Client: What surface does my minibinder cover on this DUF4274 domain-containing protein from Mesorhizobium?

The target is: MDENELGIRRQIAWLETASPDDWHRAVLDFNWDWDIDPLFWIARQPQCDKAMALTMFWKGQPVWYLLMALENGGSDTNREPLWDMLKFTAQRINAKGYVRSKIAYDVDEYTRDDFEELVEKAKQLTHPPIKPHPDMKRALRGRRIVNDIDFYRRYPKDFHGTVLIELPDHGDPENVGPLGKVWSALESLWRH

The starting binder is: MFRFYPEMLKRVDKAKTPEEKIKIVKRGMIIMGPEQLRELAIKLYEEGKFTAEELLKLVEILAR

Structure prediction before any mutation:
């Protein structure tokens, strides 16, 4: 078993013992360049919250998958597991299958714009692989899930394969180059 | 590299305004961590797709 498969199994084993609030934190912290199996596991759970489902759905870029199908002659030939998860999530939303709703979900202008485009692109496909539903743009009331220091103690970082890279300080040569203001702005984003 | 980077660039190359470019890249950034955001900014700048000012606007939008 390679290291990636072992990491996926450890991550899912942890999720099996975690609360739904910690599932949501894991969704927020996930590295989307990795194998999607841990997120798909969450998406299948009876206790998967509506907010988790919406978060995974919109982060997964369903509009870009529809655009790829349109560029492929209107044929959805994409077999990526991420795309499978988005189609599954959309189908379950349409079926009202996500019944847990304890976590807040905000819908900003960008999400509303993406929904409008999802609707428009789906109409251009003879057999749209996703049926847009108004719940995909519905804000939800509930608890606000924030990153918490105890989550990172509970959730071993080696599941992510993420090397924690400290941000450059102000003495880093990159901070004095043409992108210096960009680096300063990026640092302020994740300090909070 | 970011999973959707090739699709992002294809759409950036078709964009006609800085605002359109920013909107396209912002959609991709919602799944990026800090290192990926930095790598993306470097590539967009080095490939001539964004100016430093356009990148600053993009990051400032994310801060809101």
């Amino acid at each position: 078993m390679d290291e990636n498969e072992l990491g996926i199994r450890r991550q899912i084993a942890w999720l099996e013992t975690a609360s739904p609030d910690d599932w949501h934190r894991a969704v927020l912290d996930f590295n989307w360049d990795w194998d999607i199996d841990p997120l798909f596991w969450i998406a299948r759970q009876p206790q998967c919250d509506k907010a988790m489902a919406l978060t995974m759905f919109w982060k997964g870029q369903p509009v870009w998958y529809l655009l790829m199908a349109l560029e492929n002659g209107g044929s959805d030939t994409n077999r990526e597991p991420l795309w499978d998860m988005l189609k599954f999530t959309a189908q379950r939303i349409n079926a009202k299958g996500y019944v847990r709703s304890k976590i807040a979900y905000d819908v900003d202008e960008y999400t509303r714009d993406d929904f409008e485009e999802l609707v428009e692109k789906a109409k251009q496909l003879t057999h749209p692989p996703i049926k847009p539903h108004p719940d995909m743009k519905r804000a939800l009331r509930g608890r606000r899930i924030v990153n918490d220091i105890d989550f990172y103690r509970r959730y071993p970082k080696d599941f992510h394969g993420t090397v924690l890279i400290e941000l450059p300080d102000h003495g880093d040569p990159e901070n004095v180059g043409p992108l210096g203001k960009v680096w300063s702005a990026l640092e302020s984003l994740w300090r909070h | 590299m970011f999973r959707f980077y090739p699709e992002m660039l294809k759409r950036v190359d078709k964009a006609k305004t800085p605002e359109e470019k920013i909107k396209i890249v912002k959609r991709g950034m919602i799944i990026m961590g800090p290192e990926q955001l930095r790598e993306l900014a470097i590539k967009l700048y080095e490939e001539g797709k964004f100016t430093a000012e356009e990148l600053l606007k993009l990051v400032e939008i994310l801060a809101r």

Consultant: A broad, mostly helical one. The target offers an aromatic patch around Trp64 and Tyr65, a hydrophobic stretch from Pro178 to Trp190, and acidic residues including Glu71, Asp113, Asp114 and Glu117. All structures and binding effects here are computed, with no experimental measurement behind them.

Client: What happens with G28A and L37Q together?

Consultant: They give a predicted gain, and this mutant becomes the incumbent. In the binder's third helix, Leu37 rested against target Leu186; Gln37 instead lies against Trp190 and hydrogen-bonds to it. An amide suits a tryptophan, whose ring carries a hydrogen-bond donor. Ala28, in the second helix, only grazes target Trp64, much as glycine did, though alanine generally steadies helices. Neither mutation can be credited alone.

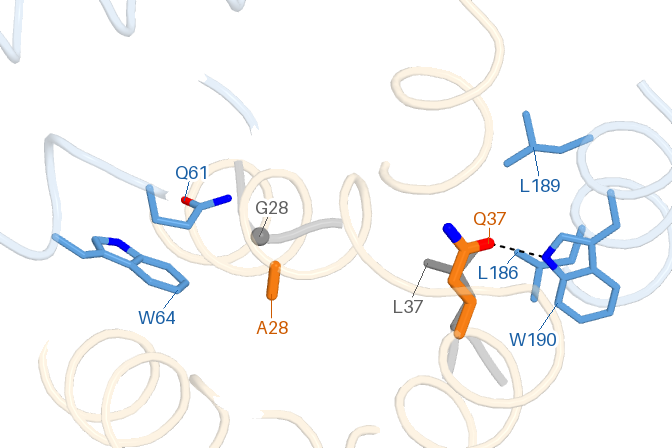
L37Q and G28A near target Trp64, Leu186 and Trp190, with old side chains gray, new ones orange and target residues blue. The close-ups each come from a single predicted structure, whose polar contacts are dashed; the text goes by what most predictions agree on, which may be fewer bonds.

Client: And I30Q with I61R?

Consultant: That pair is predicted to weaken binding, so the incumbent stays. Binder Ile30 made a backbone hydrogen bond to target Lys59, and Ile61 leaned on target Tyr110. Losing hydrophobic side chains may be the cost, but the mutant cannot be placed reliably, so its contacts are unknown.

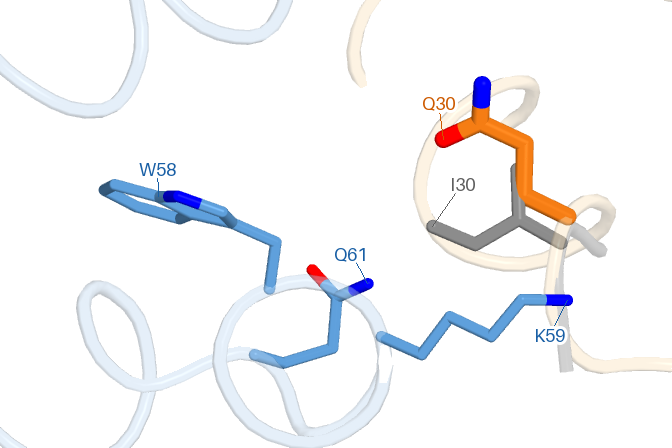
I30Q beside target Trp58, Lys59 and Gln61.

Client: What about R38K?

Consultant: Predicted binding is essentially unchanged, and the mutation is not kept. In the third helix, lysine preserves arginine's contact with target Trp183 and Trp190 but loses the salt bridge to Glu174, which suggests that bridge contributes little.

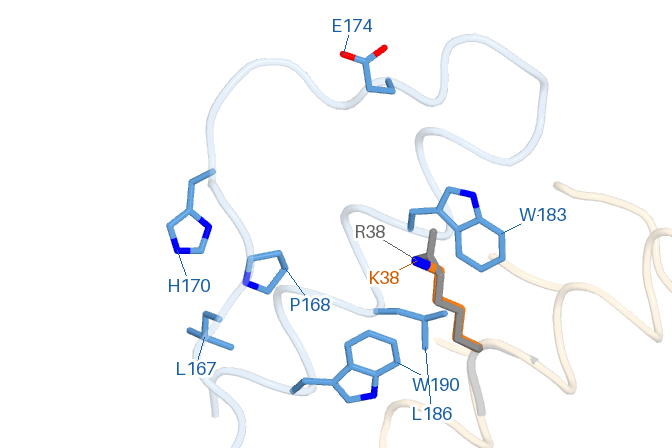
R38K among target Glu174, Trp183, Leu186 and Trp190.

Client: How does K14R fare?

Consultant: It makes no real predicted difference, so Lys14 stays. Either positive side chain reaches from the binder's first helix to form a salt bridge with target Glu71.

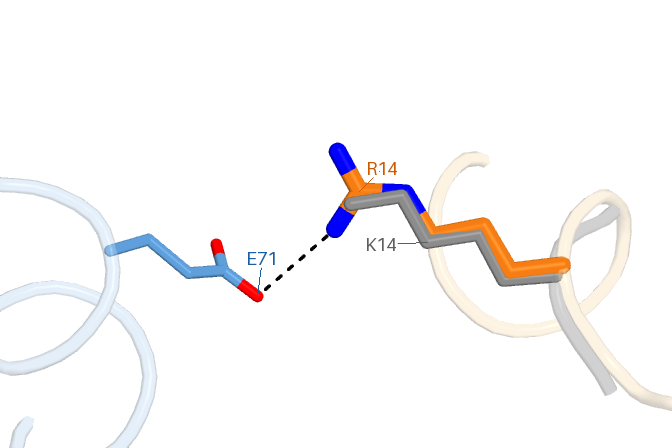
K14R next to target Glu71.

Client: What does Y45W do?

Consultant: The prediction stays level, and Tyr45 remains. Both rings lie against target Pro178 and Leu179, so the larger one finds no new partner from the third helix.

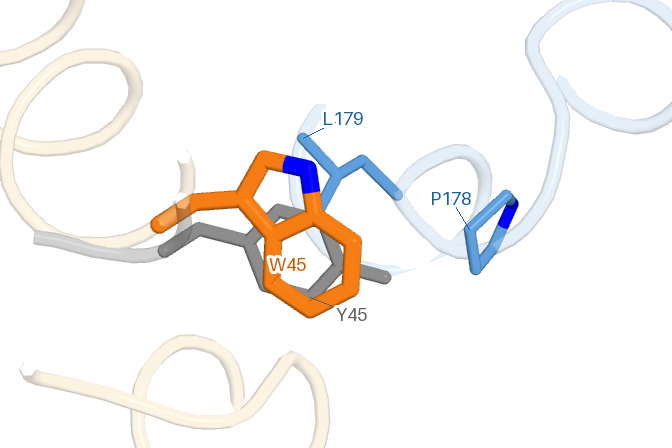
Y45W beside target Pro178 and Leu179.

Client: Suppose we combine F4Y and I31M?

Consultant: This mutant is predicted to bind more weakly and is set aside. In the binder's opening loop, Tyr4 gains a hydrogen bond to target Tyr65 but loses phenylalanine's contact with Gln61. Met31 keeps isoleucine's partners, target Trp32 and Lys59, and adds Gln61. Binder Glu7 and Arg27 also lose touch with target Trp64. The rearranged packing may outweigh the new bond, though either mutation could be responsible.

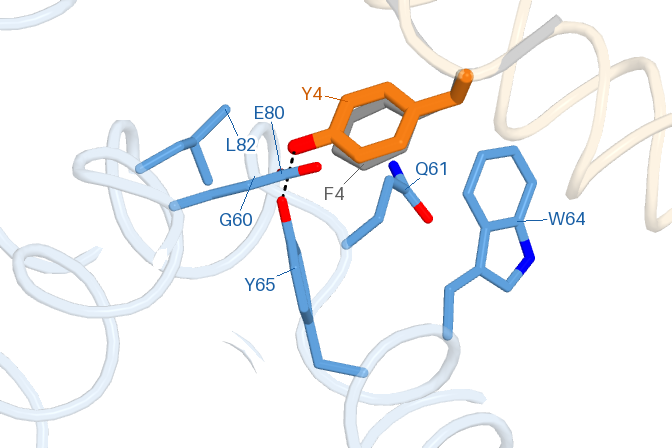
F4Y among target Gln61, Trp64, Tyr65 and Leu82.

Client: And E35Y with R38M?

Consultant: There is neither a predicted gain nor a loss, and the incumbent stands. Binder Glu35 only brushed target Ile165, whereas Tyr35 meets Pro168. Met38 keeps target Trp183 and trades Glu174 and Trp190 for Leu186, while binder Ile42 loses Trp183. These exchanges may simply cancel.

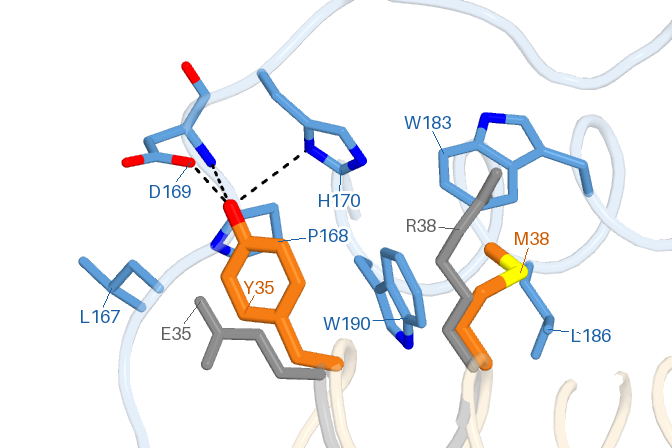
R38M and E35Y near target Pro168, Trp183, Leu186 and Trp190.

Client: What about E35L plus A63V?

Consultant: Predicted binding holds about steady, so neither is adopted. Leu35 finds no lasting partner. In the binder's terminal loop, Val63 settles against target Leu189, which alanine hardly reached, but binder Gln37 loses its packing against target Trp190, and binder Arg64 its hydrogen bond to target Tyr110.

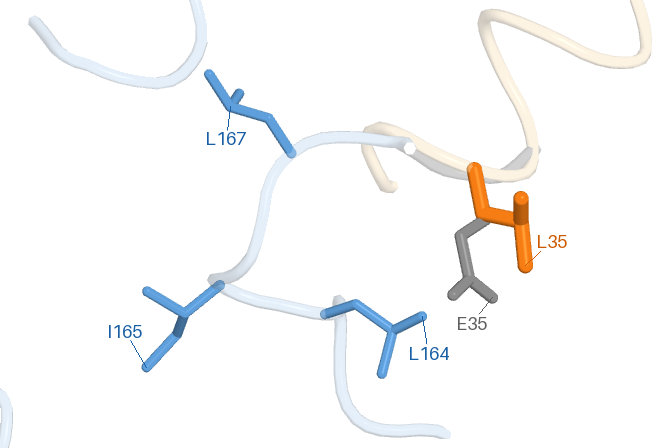
E35L near target Leu164, Ile165 and Leu167.

Client: What comes of L58A?

Consultant: It is predicted to strengthen binding and joins the incumbent. Neither side chain at this fourth-helix position holds a steady contact with the target. Elsewhere, binder Gln37 gains target Leu186, while binder Arg38 and Leu55 lose Trp190 and Val182, respectively. The smaller residue may let the helices resettle, but the contacts do not explain the gain.

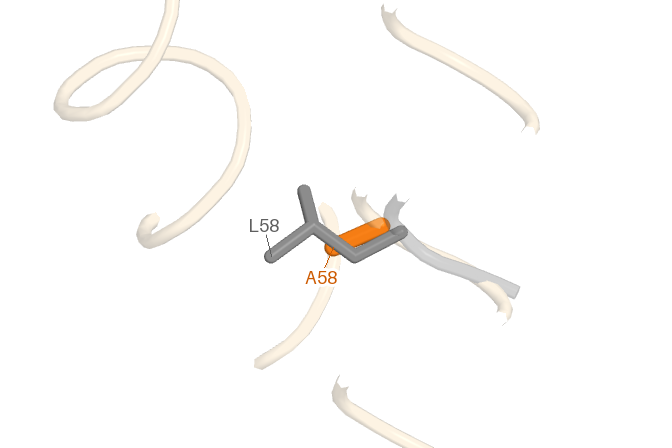
L58A, with no target residue close enough to be drawn.

Client: How about K14E?

Consultant: The charge reversal is neutral in the predictions and is not retained. It replaces a salt bridge with a like charge near target Glu71. Since lysine, arginine and glutamate fare alike, position 14 seems to matter little, perhaps because binder Lys10 and Arg11 already pair with Glu71.

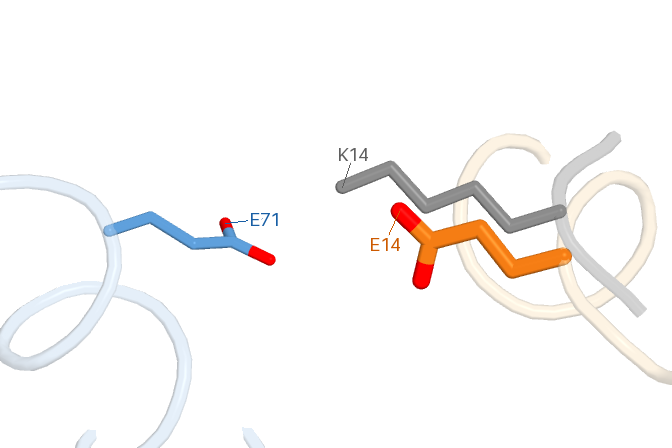
K14E next to target Glu71.

Client: And F4I?

Consultant: That brings a large predicted loss, so Phe4 stays. Its ring touches target Gly60, Gln61, Trp64, Tyr65 and Leu82; isoleucine retains only Trp64, and neighboring binder Arg3 loses Leu82 as well. A shorter, branched side chain apparently cannot fill the space a flat ring occupies.

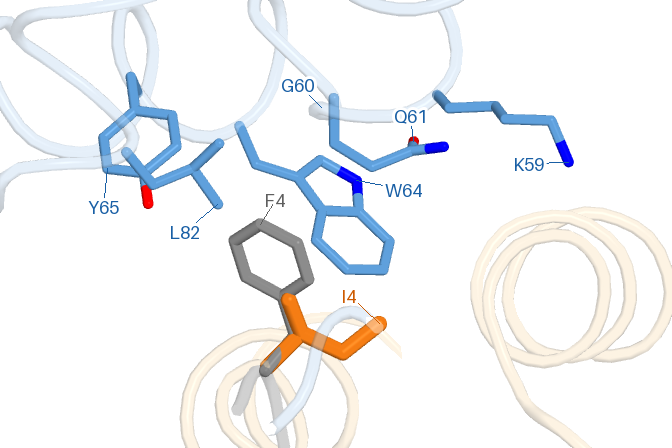
F4I among target Gly60, Gln61, Trp64, Tyr65 and Leu82.

Client: What does V12L do?

Consultant: The mutant is predicted to bind far more tightly and takes over as incumbent. Neither valine nor leucine steadily touches the target from this first-helix position. Binder Arg11 replaces Met8 against target Trp64, and binder Ile30 now nestles against target Lys59. Leucine favors helices more than valine does and may improve the binder's own packing, though that is an inference.

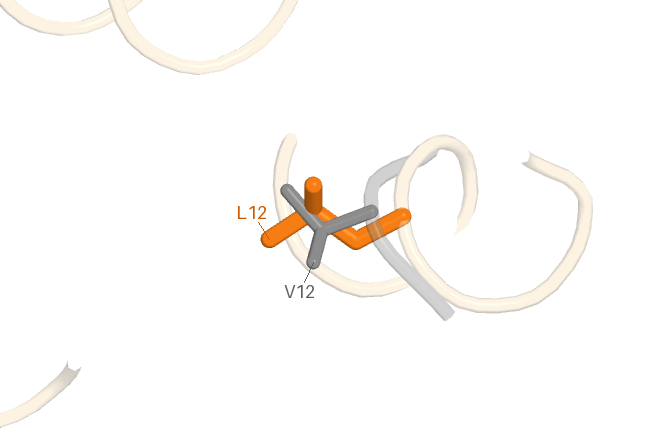
V12L, with no target residue near enough to show.

Client: What about Q37G with I61M?

Consultant: The result is a large predicted loss, and both are dropped. Binder Gln37 touched target Leu186 and hydrogen-bonded to Trp190, while Ile61 lay against target Tyr110. Glycine removes a side chain and tends to loosen helices, but no trustworthy bound arrangement emerges, and the methionine may share the blame.

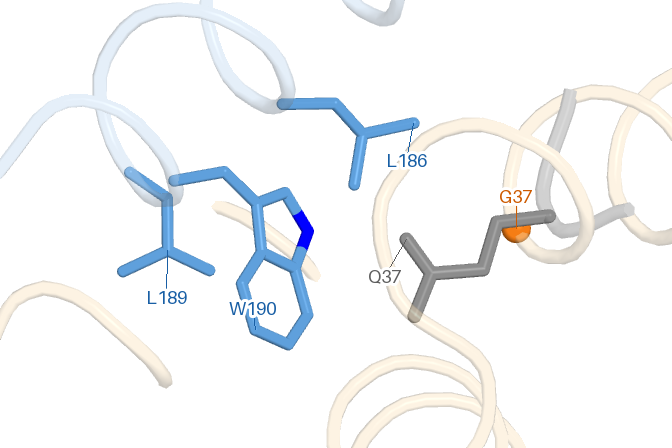
Q37G near target Leu186, Leu189 and Trp190.

Client: And R38M paired with A63R?

Consultant: Together they are predicted to strengthen binding, and both enter the incumbent. Arg38 touched only target Trp183 in this background; Met38 spreads across Val176, Leu179, Trp183 and Leu186, a hydrophobic surface suited to its flexible, uncharged chain. Arg63 hydrogen-bonds to the backbone of target Asp106, where alanine merely skimmed Leu189. Binder Arg64 leaves target Tyr110 for a salt bridge with Asp29 and a hydrogen bond to Asn147. Since R38M brought no gain alongside E35Y earlier, methionine alone cannot be credited.

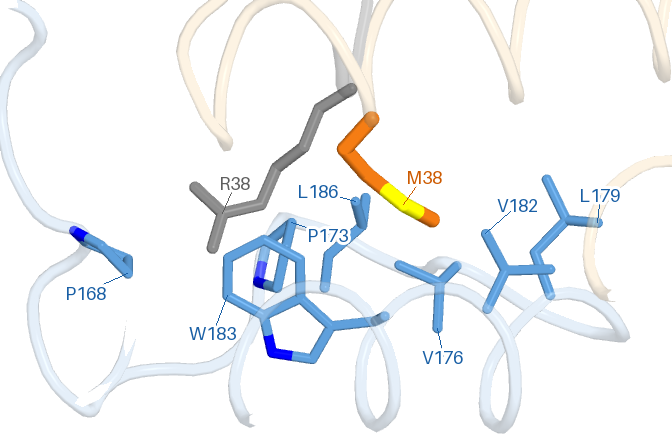
R38M among target Val176, Leu179, Trp183 and Leu186.

Client: How do K23M and L62F fare?

Consultant: They are predicted to weaken binding greatly, leaving the incumbent in place. From the second helix, Lys23 formed salt bridges with target Asp113 and Glu117; Met23 gives them up for contact with Tyr110. Phe62 touches target Leu189 just as leucine did, while binder Arg63 loses its bond to target Asp106, and binder Arg11 and Ile24 leave target Trp64. Lost charge pairing is a plausible cause, but the bulkier ring may contribute.

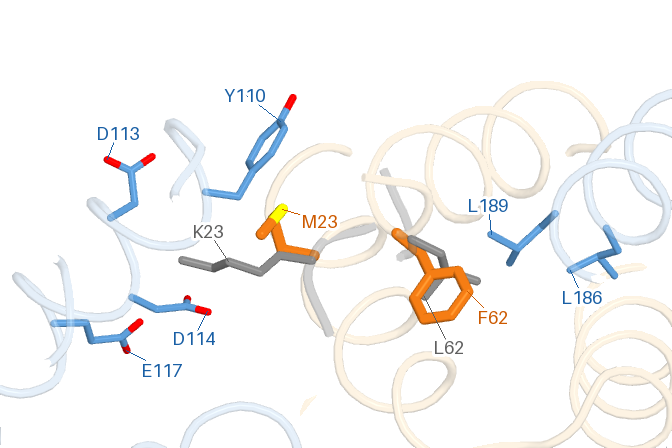
K23M and L62F near target Tyr110, Asp113, Glu117 and Leu189.

Client: Which design is best overall?

Consultant: The one carrying V12L, G28A, L37Q, R38M, L58A and A63R. It is predicted to bind far more tightly than the start, with a confidently modelled interface.

Its sequence is: MFRFYPEMLKRLDKAKTPEEKIKIVKRAMIIMGPEQQMELAIKLYEEGKFTAEELLKAVEILRR

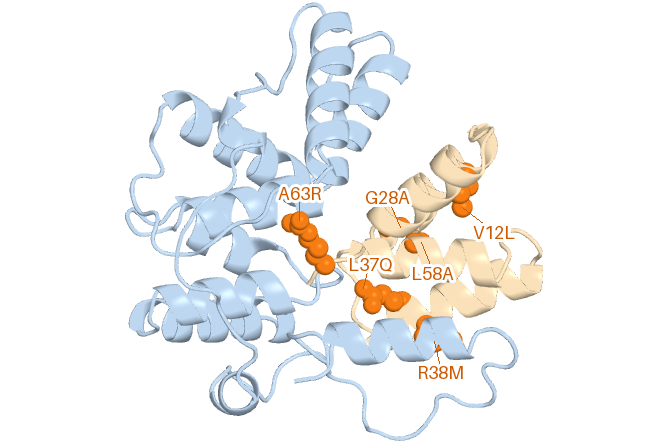
The whole final complex, with the target pale blue, the binder pale orange and side chains that differ from the start as orange spheres.

Client: So what does this target want from a binder?

Consultant: The predictions favor phenylalanine at binder position 4 against the target's Trp64 and Tyr65 patch, and positive side chains at 23 and 27 facing Asp113, Asp114 and Glu117. Along the target's hydrophobic stretch, they favor nonpolar contacts from binder Met38, Ile42, Leu56 and Val59, with Gln37 bonding to Trp190. Binder Arg63 and Arg64 add polar links, while Leu12 and Ala58 appear to help indirectly. Positions 14 and 35 seem tolerant.

The clearest thing to avoid is isoleucine in place of Phe4. Paired mutations also caution against removing the charge at 23, putting glycine at 37, or replacing the isoleucines at 30, 31 and 61, although none of those predicted losses is isolated.